# Substitutions in a minibinder against a short-chain dehydrogenase

A tryptophan on a target helix, flanked by nonpolar side chains and a glutamate, marked this binding site. The target was a short-chain dehydrogenase from Pseudomonadota, and its partner was a helical minibinder of 93 residues. Every structure and change in binding described here was computed, not measured.

Target sequence: MKLEPGQRAYVTGAGSGIGRALCLRLARRGVAVAACDIRAEAAEETAGLVMADGGTARSYALDVSDADAVMETADRIEAEMGEVSLVFNNAGVAMHGVKIHQLTMAEWDWVIGVNLYGVIHGIRAWVPRLVERGRPAHVINTASLAGFQVNPDFLTGAYSMTKYAVVALSETLELELKEHPIGISVVCPAAVASGIHLSGRARPERLGGPAEREANHFLGDLVKDGQTPDEIAGKVLAAVEEGRMFVFTHPETKAWLERRFTRVLGAYEPPLVAPEEERSDAG

Starting binder sequence: GFEEYLNRLNEAFEKVLEESSEEALDEFEEAFEELMEEYGDNEDVELAAMQMAATVMNAMEYGRYGGDDEEYIESLKERYAEALAVLIEYMES

Folding the sequences together gives this model.
Amino acid sequence: MKLEPGQRAYVTGAGSGIGRALCLRLARRGVAVAACDIRAEAAEETAGLVMADGGTARSYALDVSDADAVMETADRIEAEMGEVSLVFNNAGVAMHGVKIHQLTMAEWDWVIGVNLYGVIHGIRAWVPRLVERGRPAHVINTASLAGFQVNPDFLTGAYSMTKYAVVALSETLELELKEHPIGISVVCPAAVASGIHLSGRARPERLGGPAEREANHFLGDLVKDGQTPDEIAGKVLAAVEEGRMFVFTHPETKAWLERRFTRVLGAYEPPLVAPEEERSDAG
Amino acid sequence: GFEEYLNRLNEAFEKVLEESSEEALDEFEEAFEELMEEYGDNEDVELAAMQMAATVMNAMEYGRYGGDDEEYIESLKERYAEALAVLIEYMES
């Protein structure tokens, strides 16, 4: 989908990181931005930065885990700004360092509520409108490389589970909406803990080989690779214009996917053969 | 030394829980990097420090989220305290 002046974008998680950078870059293309974040002040700051740069934005305080709030906010955005054609379901939260069997229900509810239900709620609020209108549109869901692999060394299994689900959901949307002028993209950056720089510089020498030094892969690699949120946002918007379904912003992670799928595909060998039932033929 | 790093880490964690500020996070990162540079060769110190870092990151995410669930906040404190106990045992051994 071409990004053009006069379009409007819904961006969740807009108060920081990639979400803020998306808002700034969209606005420079003449796209009006509904900057949504659970922290009202953070969304306001992003809208302020957009307007100081000559763009158009409004801020919305929004907890994406609240289905009714997402629907009401979508109504408000369209009443106040006009029809939205670009939907960035980008809000997400990290969960680190807890084994699956040790997670409390509060921890489960939080990570699932934001990372998975937040995307579901955005789809429920926006996709019916986009289908009914029949005009060019694009839905962009932020997953992660953690939607394709689990790293046991950092115990991000709950986070990875939610991001796997977002990948599957995005693939389903692409297939179901193929007859509509609605592009679908799933964005898969290497995972980043915004605002903490626990880089490979902080990791011990015995963790220092590229793979083992990257045992905290989603934290160390992103901090060290030099990519800013602005660079990532630029790649995302380029992918939207090219109509790409899978958006891998960190090309070095291809090898990680290859290892993951090599393991999965290796399960075909040797082929499983059901044993013949033994019978007593002592007759 | 080691005790000074722990004091700095603990102070920064408390600030993260109260403010979710980038300043508090920077203070934690600085103390963490220094601890790991000097003592990170010990596997128990490394693993405990990494667990503390993971907990601080979860706390920052939750604070930016505006979360106020007491059970979740308590779980953050408990997980941090478990890691801290390992570091205190190392310091006293």
């Amino acid at each position: 989908m071409k990004l053009e002046p006069g379009q409007r974008a819904y961006v969740t998680g807009a108060g920081s990181g990639i979400g803020r950078a998306l808002c700034l870059r969209l606005a420079r293309r003449g796209v009006a931005v509904a900057a949504c974040d659970i922290r009202a002040e953070a969304a306001e700051e992003t809208a302020g930065l957009v307007m100081a740069d000559g763009g158009t934005a409004r801020s919305y305080a929004l907890d994406v885990s609240d289905a009714d709030a997402v629907m009401e906010t979508a109504d408000r955005i369209e009443a106040e700004m006009g029809e939205v054609s670009l939907v960035f379901n980008n809000a997400g939260v990290a969960m680190h360092g807890v084994k699956i069997h040790q997670l409390t229900m509060a921890e489960w509810d939080w990570v699932i509520g934001v990372n998975l239900y937040g995307v579901i709620h955005g789809i429920r609020a926006w996709v019916p409108r986009l289908v009914e209108r029949g005009r060019p549109a694009h839905v962009i869901n932020t997953a992660s490389l953690a939607g394709f692999q689990v790293n046991p060394d950092f115990l991000t299994g709950a986070y990875s589970m939610t991001k796997y689900a977002v990948v599957a959901l995005s693939e389903t949307l692409e297939l179901e909406l193929k007859e509509h002028p609605i592009g679908i993209s799933v964005v898969c950056p290497a995972a980043v803990a915004s605002g903490i720089h626990l880089s490979g510089r902080a990791r011990p020498e015995r963790l220092g080989g590229p793979a083992e030094r990257e045992a905290n892969h989603f934290l160390g690699d992103l901090v060290k690779d030099g990519q800013t949120p602005d660079e990532i946002a630029g790649k995302v918007l380029a992918a939207v214009e090219e109509g790409r379904m899978f958006v891998f912003t960190h090309p070095e992670t291809k090898a990680w996917l290859e290892r993951r799928f090599t393991r999965v595909l290796g399960a075909y060998e040797p082929p499983l053969v059901a044993p013949e039932e033994e019978r007593s033929d002592a007759g | 030394g080691f005790e000074e790093y722990l004091n700095r880490l603990n102070e920064a964690f408390e600030k993260v829980l109260e403010e979710s500020s980038e300043e508090a996070l920077d203070e934690f990162e600085e103390a963490f990097e220094e601890l790991m540079e000097e003592y990170g060769d010990n596997e128990d110190v490394e693993l405990a420090a990494m667990q503390m870092a993971a907990t601080v990151m979860n706390a920052m995410e939750y604070g930016r989220y505006g979360g106020d669930d007491e059970e979740y906040i308590e779980s953050l404190k408990e997980r941090y305290a478990e890691a801290l106990a390992v570091l205190i045992e190392y310091m006293e051994s």

In the starting model, the binder's third helix lay along the target loop from Val93 to Gly97 and reached the tryptophan, Trp110. The fourth helix met target Trp110, Glu107 and Val98, while the second passed near target Ile196. Each mutant was made from the best design so far, called the template, and all substitutions were in the binder.

## p.Glu46Tyr, p.Asn58His and p.Glu61Trp

Together, p.Glu46Tyr, p.Asn58His and p.Glu61Trp were predicted to impair binding. In the template's third helix, Glu46 formed a salt bridge with target Arg206, while Asn58 and Glu61 hydrogen-bonded to the backbone of target His96 and Ala94, respectively. Bulky rings may have disrupted these polar contacts, but the mutant could not be placed reliably, and no single substitution could be blamed.

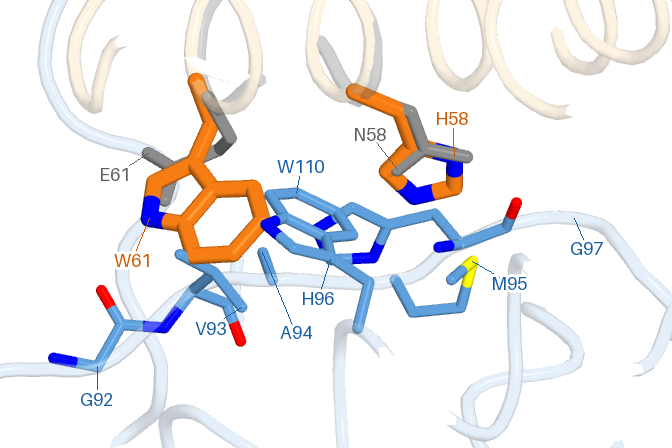
p.Asn58His and p.Glu61Trp are laid onto the template's pose near target Ala94, His96 and Trp110, with old side chains gray, new ones orange and target residues blue. Only one of the repeated predictions is pictured each time, with dashes for its possible hydrogen bonds; only those that persist from model to model count as bonds in the text.

## p.Tyr62Gln

The modelled interaction got weaker with p.Tyr62Gln. Tyr62, in the third helix, had rested against target Trp110. The glutamine's position was uncertain, but a flexible amide probably made a poor replacement for a broad aromatic surface beside the indole ring.

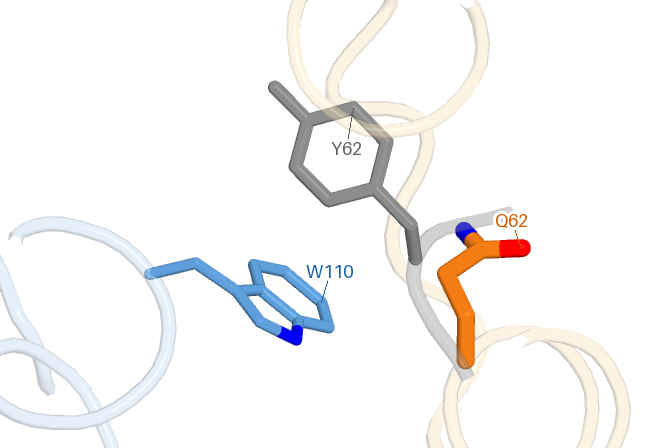
p.Tyr62Gln is shown beside target Trp110.

## p.Ala53Leu

The substitution p.Ala53Leu was predicted to be tolerated, without an advantage, and was not kept. Ala53 in the third helix had only grazed target Ile196. With no dependable placement of the mutant, it remained unclear whether the longer leucine added any packing.

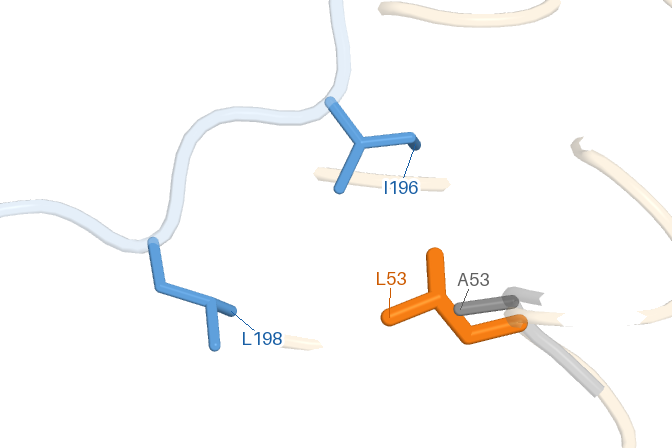
p.Ala53Leu appears with target Ile196 and Leu198.

## p.Phe28Leu

The calculation disfavored p.Phe28Leu. Phe28 in the second helix had made only marginal contact with target Ile196, and the mutant's pose was unresolved, so the contacts did not explain the result. The ring may have supported the binder's own fold.

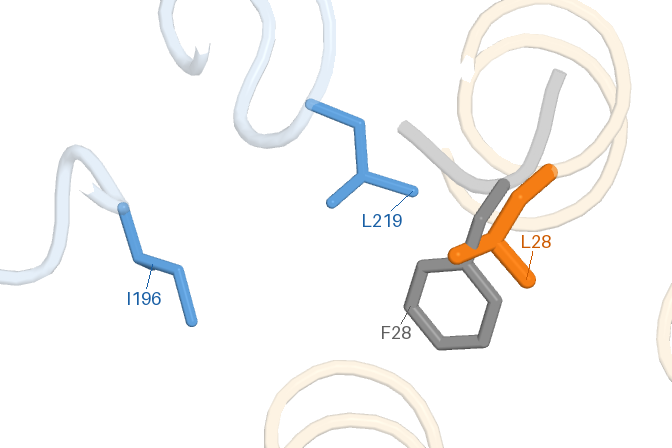
p.Phe28Leu is drawn with target Ile196 and Leu219.

## p.Glu29Asp

Predicted binding was essentially unchanged by p.Glu29Asp, and the template stood. Glu29 in the second helix had brushed target Ile196. In a shifted pose, the shorter aspartate packed against that residue and hydrogen-bonded to target Ser199, while binder Met57 gained contact with target Ser194. However, binder Glu43 and Glu46 lost their packing against target Arg206 and Pro204, so the gains and losses may have cancelled.

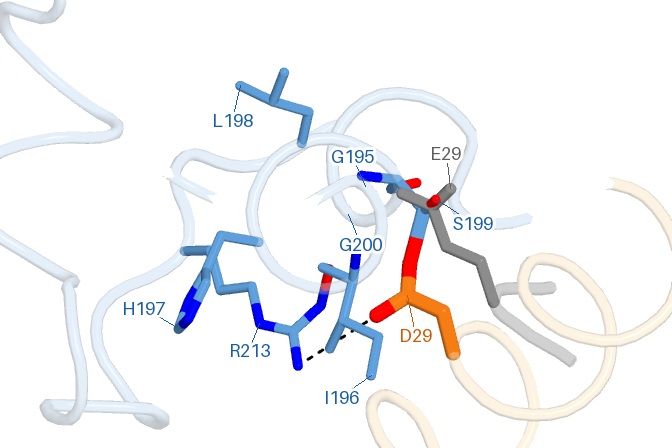
p.Glu29Asp is shown near target Ile196, Leu198 and Ser199.

## p.Phe28Val, p.Glu29Lys and p.Glu43Phe

The predicted effect of p.Phe28Val, p.Glu29Lys and p.Glu43Phe was negative. Binder Phe28 and Glu29 had skimmed target Ile196, and Glu43 had lain against target Arg206. No trustworthy pose emerged. Losing the Phe28 ring again was one possible cause, and removing an acid beside the arginine was another.

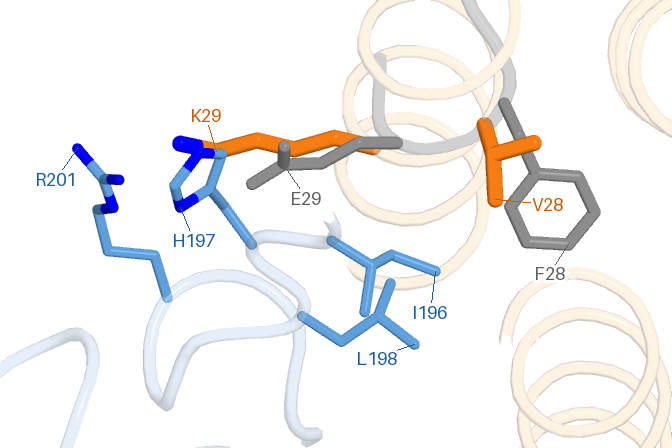
p.Glu29Lys and p.Phe28Val are overlaid on the template's pose near target Ile196, Leu198 and Arg201.

## p.Met50Val

With p.Met50Val, the modelled interaction stayed about as strong, and methionine was retained. Met50 in the third helix had no consistent partner, whereas valine met target Phe218. This nonpolar contact may have been offset by the loss of packing between binder Glu43 and Glu46 and target Arg206 and Pro204.

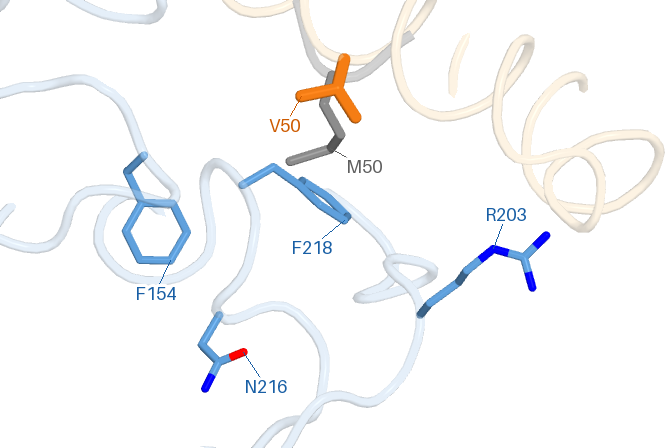
p.Met50Val appears with target Phe154 and Phe218.

## p.Ala54Val, p.Met57Tyr and p.Tyr62Gln

Combining p.Ala54Val, p.Met57Tyr and p.Tyr62Gln was predicted to be damaging. Along the third helix, Ala54 had touched target His96, Met57 had packed against target His96, Ile196 and Leu219, and Tyr62 had met target Trp110. The new contacts could not be established. Because p.Tyr62Gln was already disfavored alone, this mutant said little about the two larger side chains.

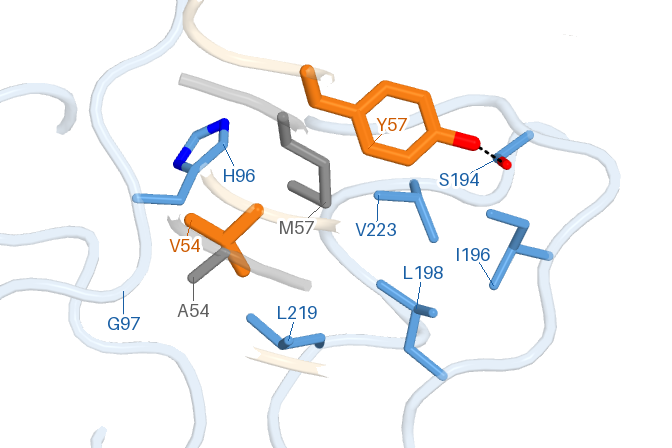
p.Met57Tyr and p.Ala54Val are shown with target His96, Ile196 and Leu219.

## p.Tyr72Met

The substitution p.Tyr72Met was predicted to improve binding, and this mutant became the template. Tyr72 in the fourth helix had contacted target Met95, Glu107 and Trp110. Methionine kept the latter two partners and exchanged Met95 for target Ala106. Its flexible, nonpolar chain may have fitted the face of the target helix better than a rigid ring.

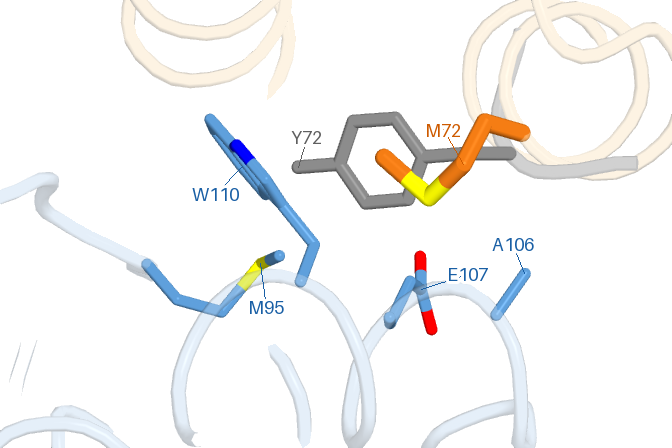
p.Tyr72Met is drawn among target Met95, Ala106, Glu107 and Trp110.

## p.Leu25Pro, p.Tyr65Ala and p.Arg79His

The joint predicted effect of p.Leu25Pro, p.Tyr65Ala and p.Arg79His was neutral, leaving the template unchanged. Proline in the second helix lost Leu25's contact with target Ile196. Tyr65 in the third had packed against target Ile38, Val93, Trp110 and Val114 and hydrogen-bonded to target Asp63 and Ser65, whereas alanine scarcely reached Ile38. In the fourth, histidine kept Arg79's contact with target Val98 and hydrogen-bonded to target Glu107. The pose also shifted. A neutral result despite so much lost contact suggested that opposing effects might be hidden in the combination.

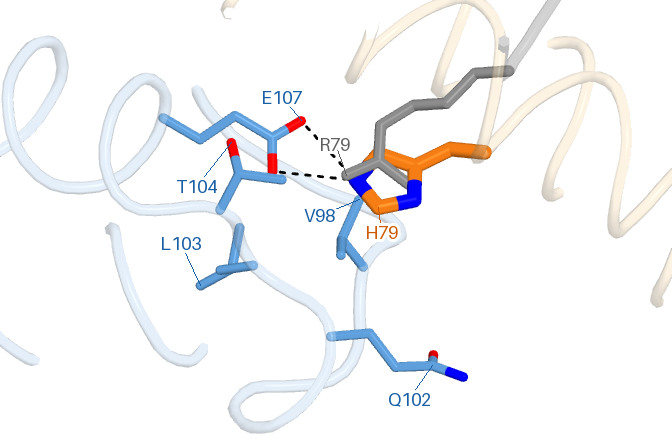
p.Arg79His is shown with target Val98, Gln102, Thr104 and Glu107.

## p.Arg79His

On its own, p.Arg79His was favored by the calculation and was carried forward. Arginine had formed a salt bridge with target Glu107 and a hydrogen bond to the backbone of target Gln102. Histidine replaced these with a hydrogen bond to Glu107 and stayed against target Val98. Nearby, binder Ser75 switched its hydrogen bond from Glu107 to target Thr104, while binder Ala54 and Asn58 lost packing against target His96.

A compact polar ring apparently suited this spot better than a long, charged chain. The comparison also implied that p.Leu25Pro and p.Tyr65Ala had together erased the benefit in the preceding mutant.

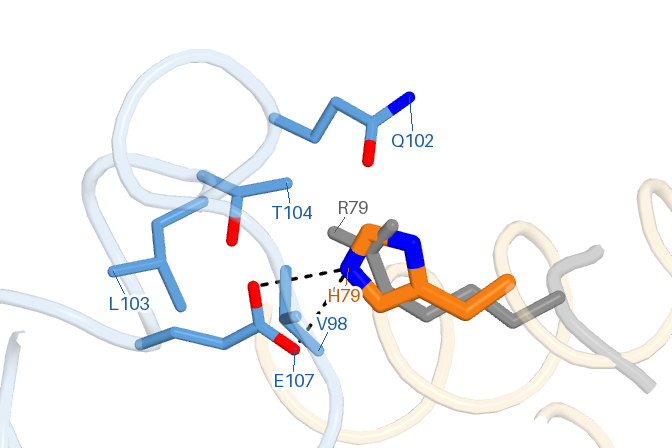
p.Arg79His appears beside target Val98, Gln102, Thr104 and Glu107.

## p.Glu29Phe, p.Ala54Gly and p.Glu61Asp

The modelled interaction got stronger with p.Glu29Phe, p.Ala54Gly and p.Glu61Asp, and all three entered the template. Binder position 29 traded a glancing contact with target Leu198 for one with Ile196. Position 54 still brushed target His96, now with Phe154 in place of Gly97. Binder Asp61 kept the glutamate's packing against target Val93 and Trp110 and its hydrogen bond to the Ala94 backbone, but no longer packed against Ala94.

As the pose shifted, binder Leu25, Leu47 and Gln51 gained contacts with target Ile196, Asp153 and Leu155, respectively, while binder Phe32 and Ser75 left target Leu198 and Thr104. Smaller residues in the third helix may have let it settle differently, although no substitution was isolated.

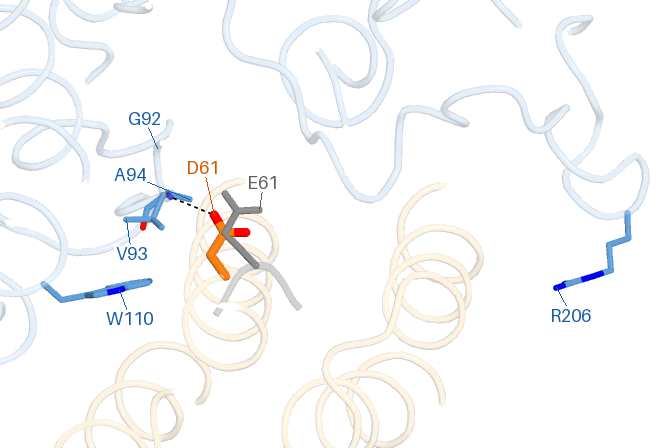
p.Glu61Asp is shown with target Val93, Ala94 and Trp110.

## p.Asp26Ser, p.Glu33Gln and p.Gln51His

The set p.Asp26Ser, p.Glu33Gln and p.Gln51His was predicted to be advantageous and was adopted. In the second helix, position 26 had no lasting target contact before or after, and position 33 lost faint contacts with target Arg203 and Val223. In the third, His51 preserved the glutamine's packing against target Leu155 and added a hydrogen bond to the backbone of target Asp153.

The pose moved, separating binder Leu25 and Thr55 from target Ile196 and Gly97. The new hydrogen bond was a plausible source of the gain, but removing two negative charges could also have contributed.

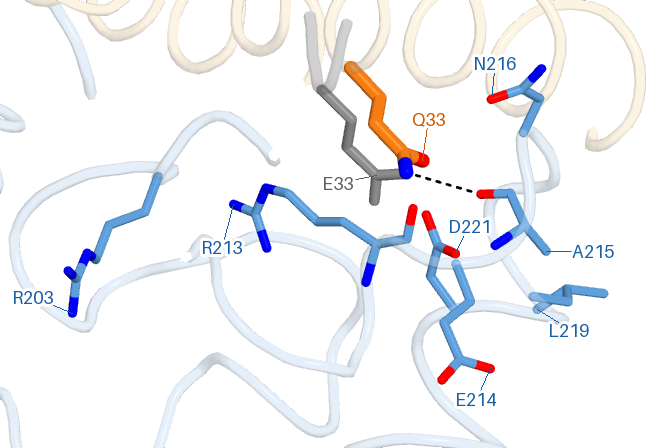
p.Glu33Gln is drawn with target Arg203, Arg213 and Leu219.

## p.Ser26Asp, p.Gln33Glu and p.Leu47Glu

The calculation disfavored p.Ser26Asp, p.Gln33Glu and p.Leu47Glu together. In an altered pose, binder position 26 still had no steady partner, while the restored Glu33 gained packing against target Leu198 and Ser199 and hydrogen bonds to Ser199. In the third helix, Glu47 lost the leucine's contact with target Asp153, and Met50 parted from target Phe154. Repulsion between Glu47 and Asp153 was a reasonable inference, though it could not be separated from the effect of the other added acids.

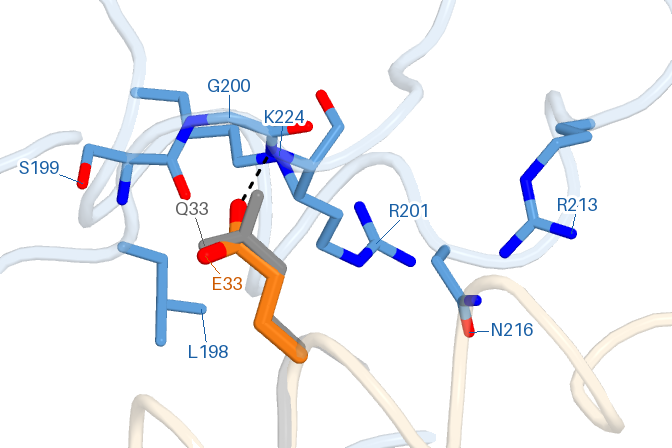
p.Gln33Glu appears near target Leu198, Ser199 and Arg201.

## p.Leu25Asn

No appreciable change in binding was predicted for p.Leu25Asn, so leucine stayed. Although the pose shifted, neither side chain held a steady target contact, consistent with this second-helix position now lying outside the main interface.

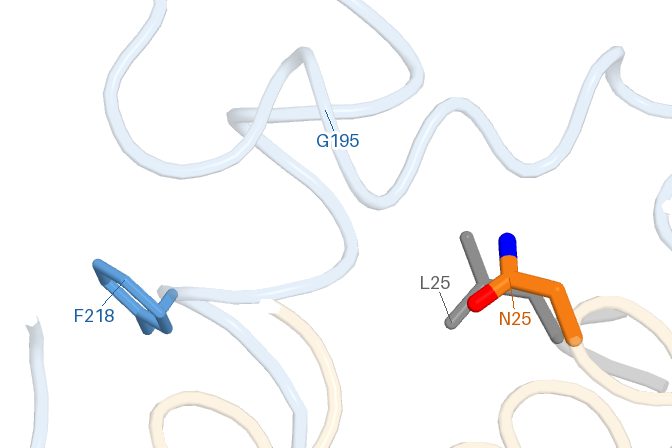
p.Leu25Asn is shown with target Gly195 and Phe218.

## p.Phe29Trp, p.His79Tyr and p.Glu82Met

Introducing p.Phe29Trp, p.His79Tyr and p.Glu82Met weakened the modelled interaction. Binder Trp29 packed against target Ile196, as Phe29 did in this template, and position 82 in the fourth helix remained at the edge of target Gln102. Binder Tyr79 kept the histidine's contacts, adding packing against target Glu107 and a hydrogen bond to the Gln102 backbone. These local contacts did not explain the decline. Elsewhere, binder Met50 again lost target Phe154, which may have mattered more.

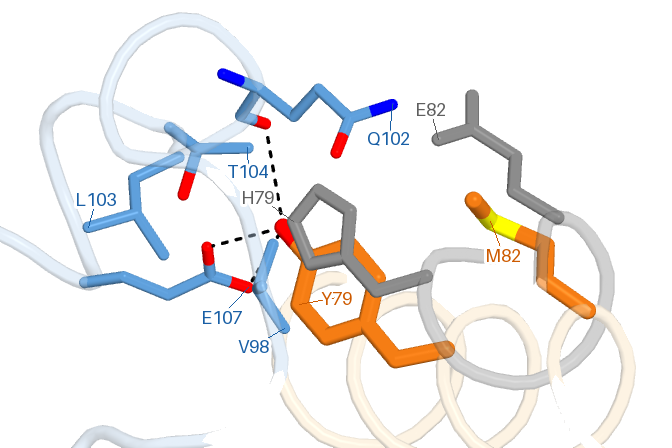
p.His79Tyr and p.Glu82Met are drawn beside target Val98, Gln102 and Glu107.

## p.Ser26Ile, p.Thr55Asn and p.His79Leu

The mutant carrying p.Ser26Ile, p.Thr55Asn and p.His79Leu had a negative predicted effect and was discarded. Binder position 26 still lacked a partner. In a shifted pose, Asn55 in the third helix hydrogen-bonded to the backbone of target Gly97, which threonine had only grazed, and binder Glu82 gained a hydrogen bond to target Gln102. Binder Leu79 retained contact with target Val98 but could not hydrogen-bond to target Glu107, a loss that may have outweighed the additions.

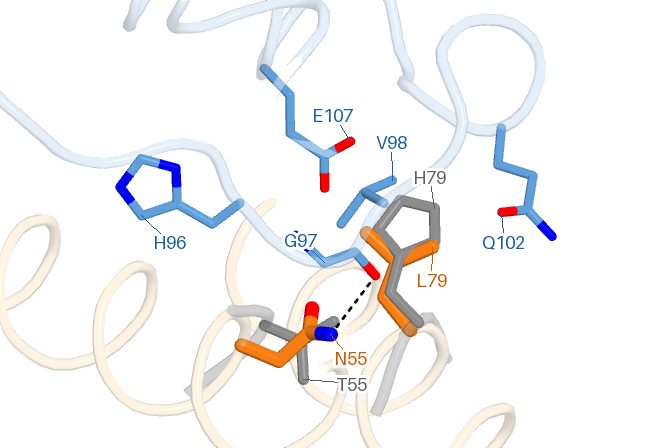
p.His79Leu and p.Thr55Asn are shown with target Gly97, Val98 and Glu107.

## The resulting design

The best design combined p.Asp26Ser, p.Glu29Phe, p.Glu33Gln, p.Gln51His, p.Ala54Gly, p.Glu61Asp, p.Tyr72Met and p.Arg79His. The calculation favored it over the starting binder by a large margin, and its interface was modelled with confidence.

Final binder sequence: GFEEYLNRLNEAFEKVLEESSEEALSEFFEAFQELMEEYGDNEDVELAAMHMAGTVMNAMDYGRYGGDDEEMIESLKEHYAEALAVLIEYMES

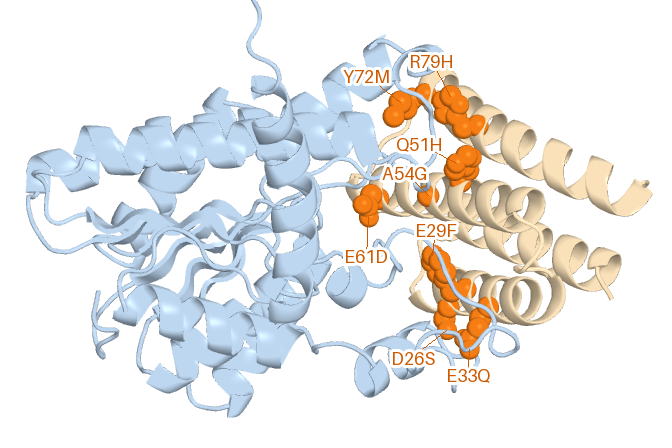
The whole final complex shows the target in pale blue and the binder in pale orange, with side chains that differ from the start as orange spheres.

## What the target wanted from a binder

The predictions favored aromatic and nonpolar packing around target Trp110, supplied by binder Tyr62, Tyr65 and Met72. Single substitutions supported tyrosine over glutamine at position 62 and methionine over tyrosine at 72. The case for Tyr65, which also hydrogen-bonded to target Asp63, was indirect. At binder position 79, histidine was preferred to arginine, resting against target Val98 and joining binder Ser75 in hydrogen-bonding to target Glu107.

Along the target loops, the favored design used short polar side chains, Asn58 and Asp61, to engage the backbone from target Ala94 to His96, with binder Met57 packed against His96. Binder Leu47, Met50 and His51 covered target Asp153 to Leu155 through packing and a backbone hydrogen bond, and binder Phe29 met target Ile196. Support for these choices came mostly from contacts and combined substitutions.

The predictions argued against shrinking binder Phe28. Less certainly, because they appeared only in combinations, they also disfavored bulky rings at binder positions 58 and 61, acids at 26, 33 and 47, and tyrosine or leucine at 79. Extra hydrogen bonds did not reliably strengthen predicted binding when existing contacts were lost along the way.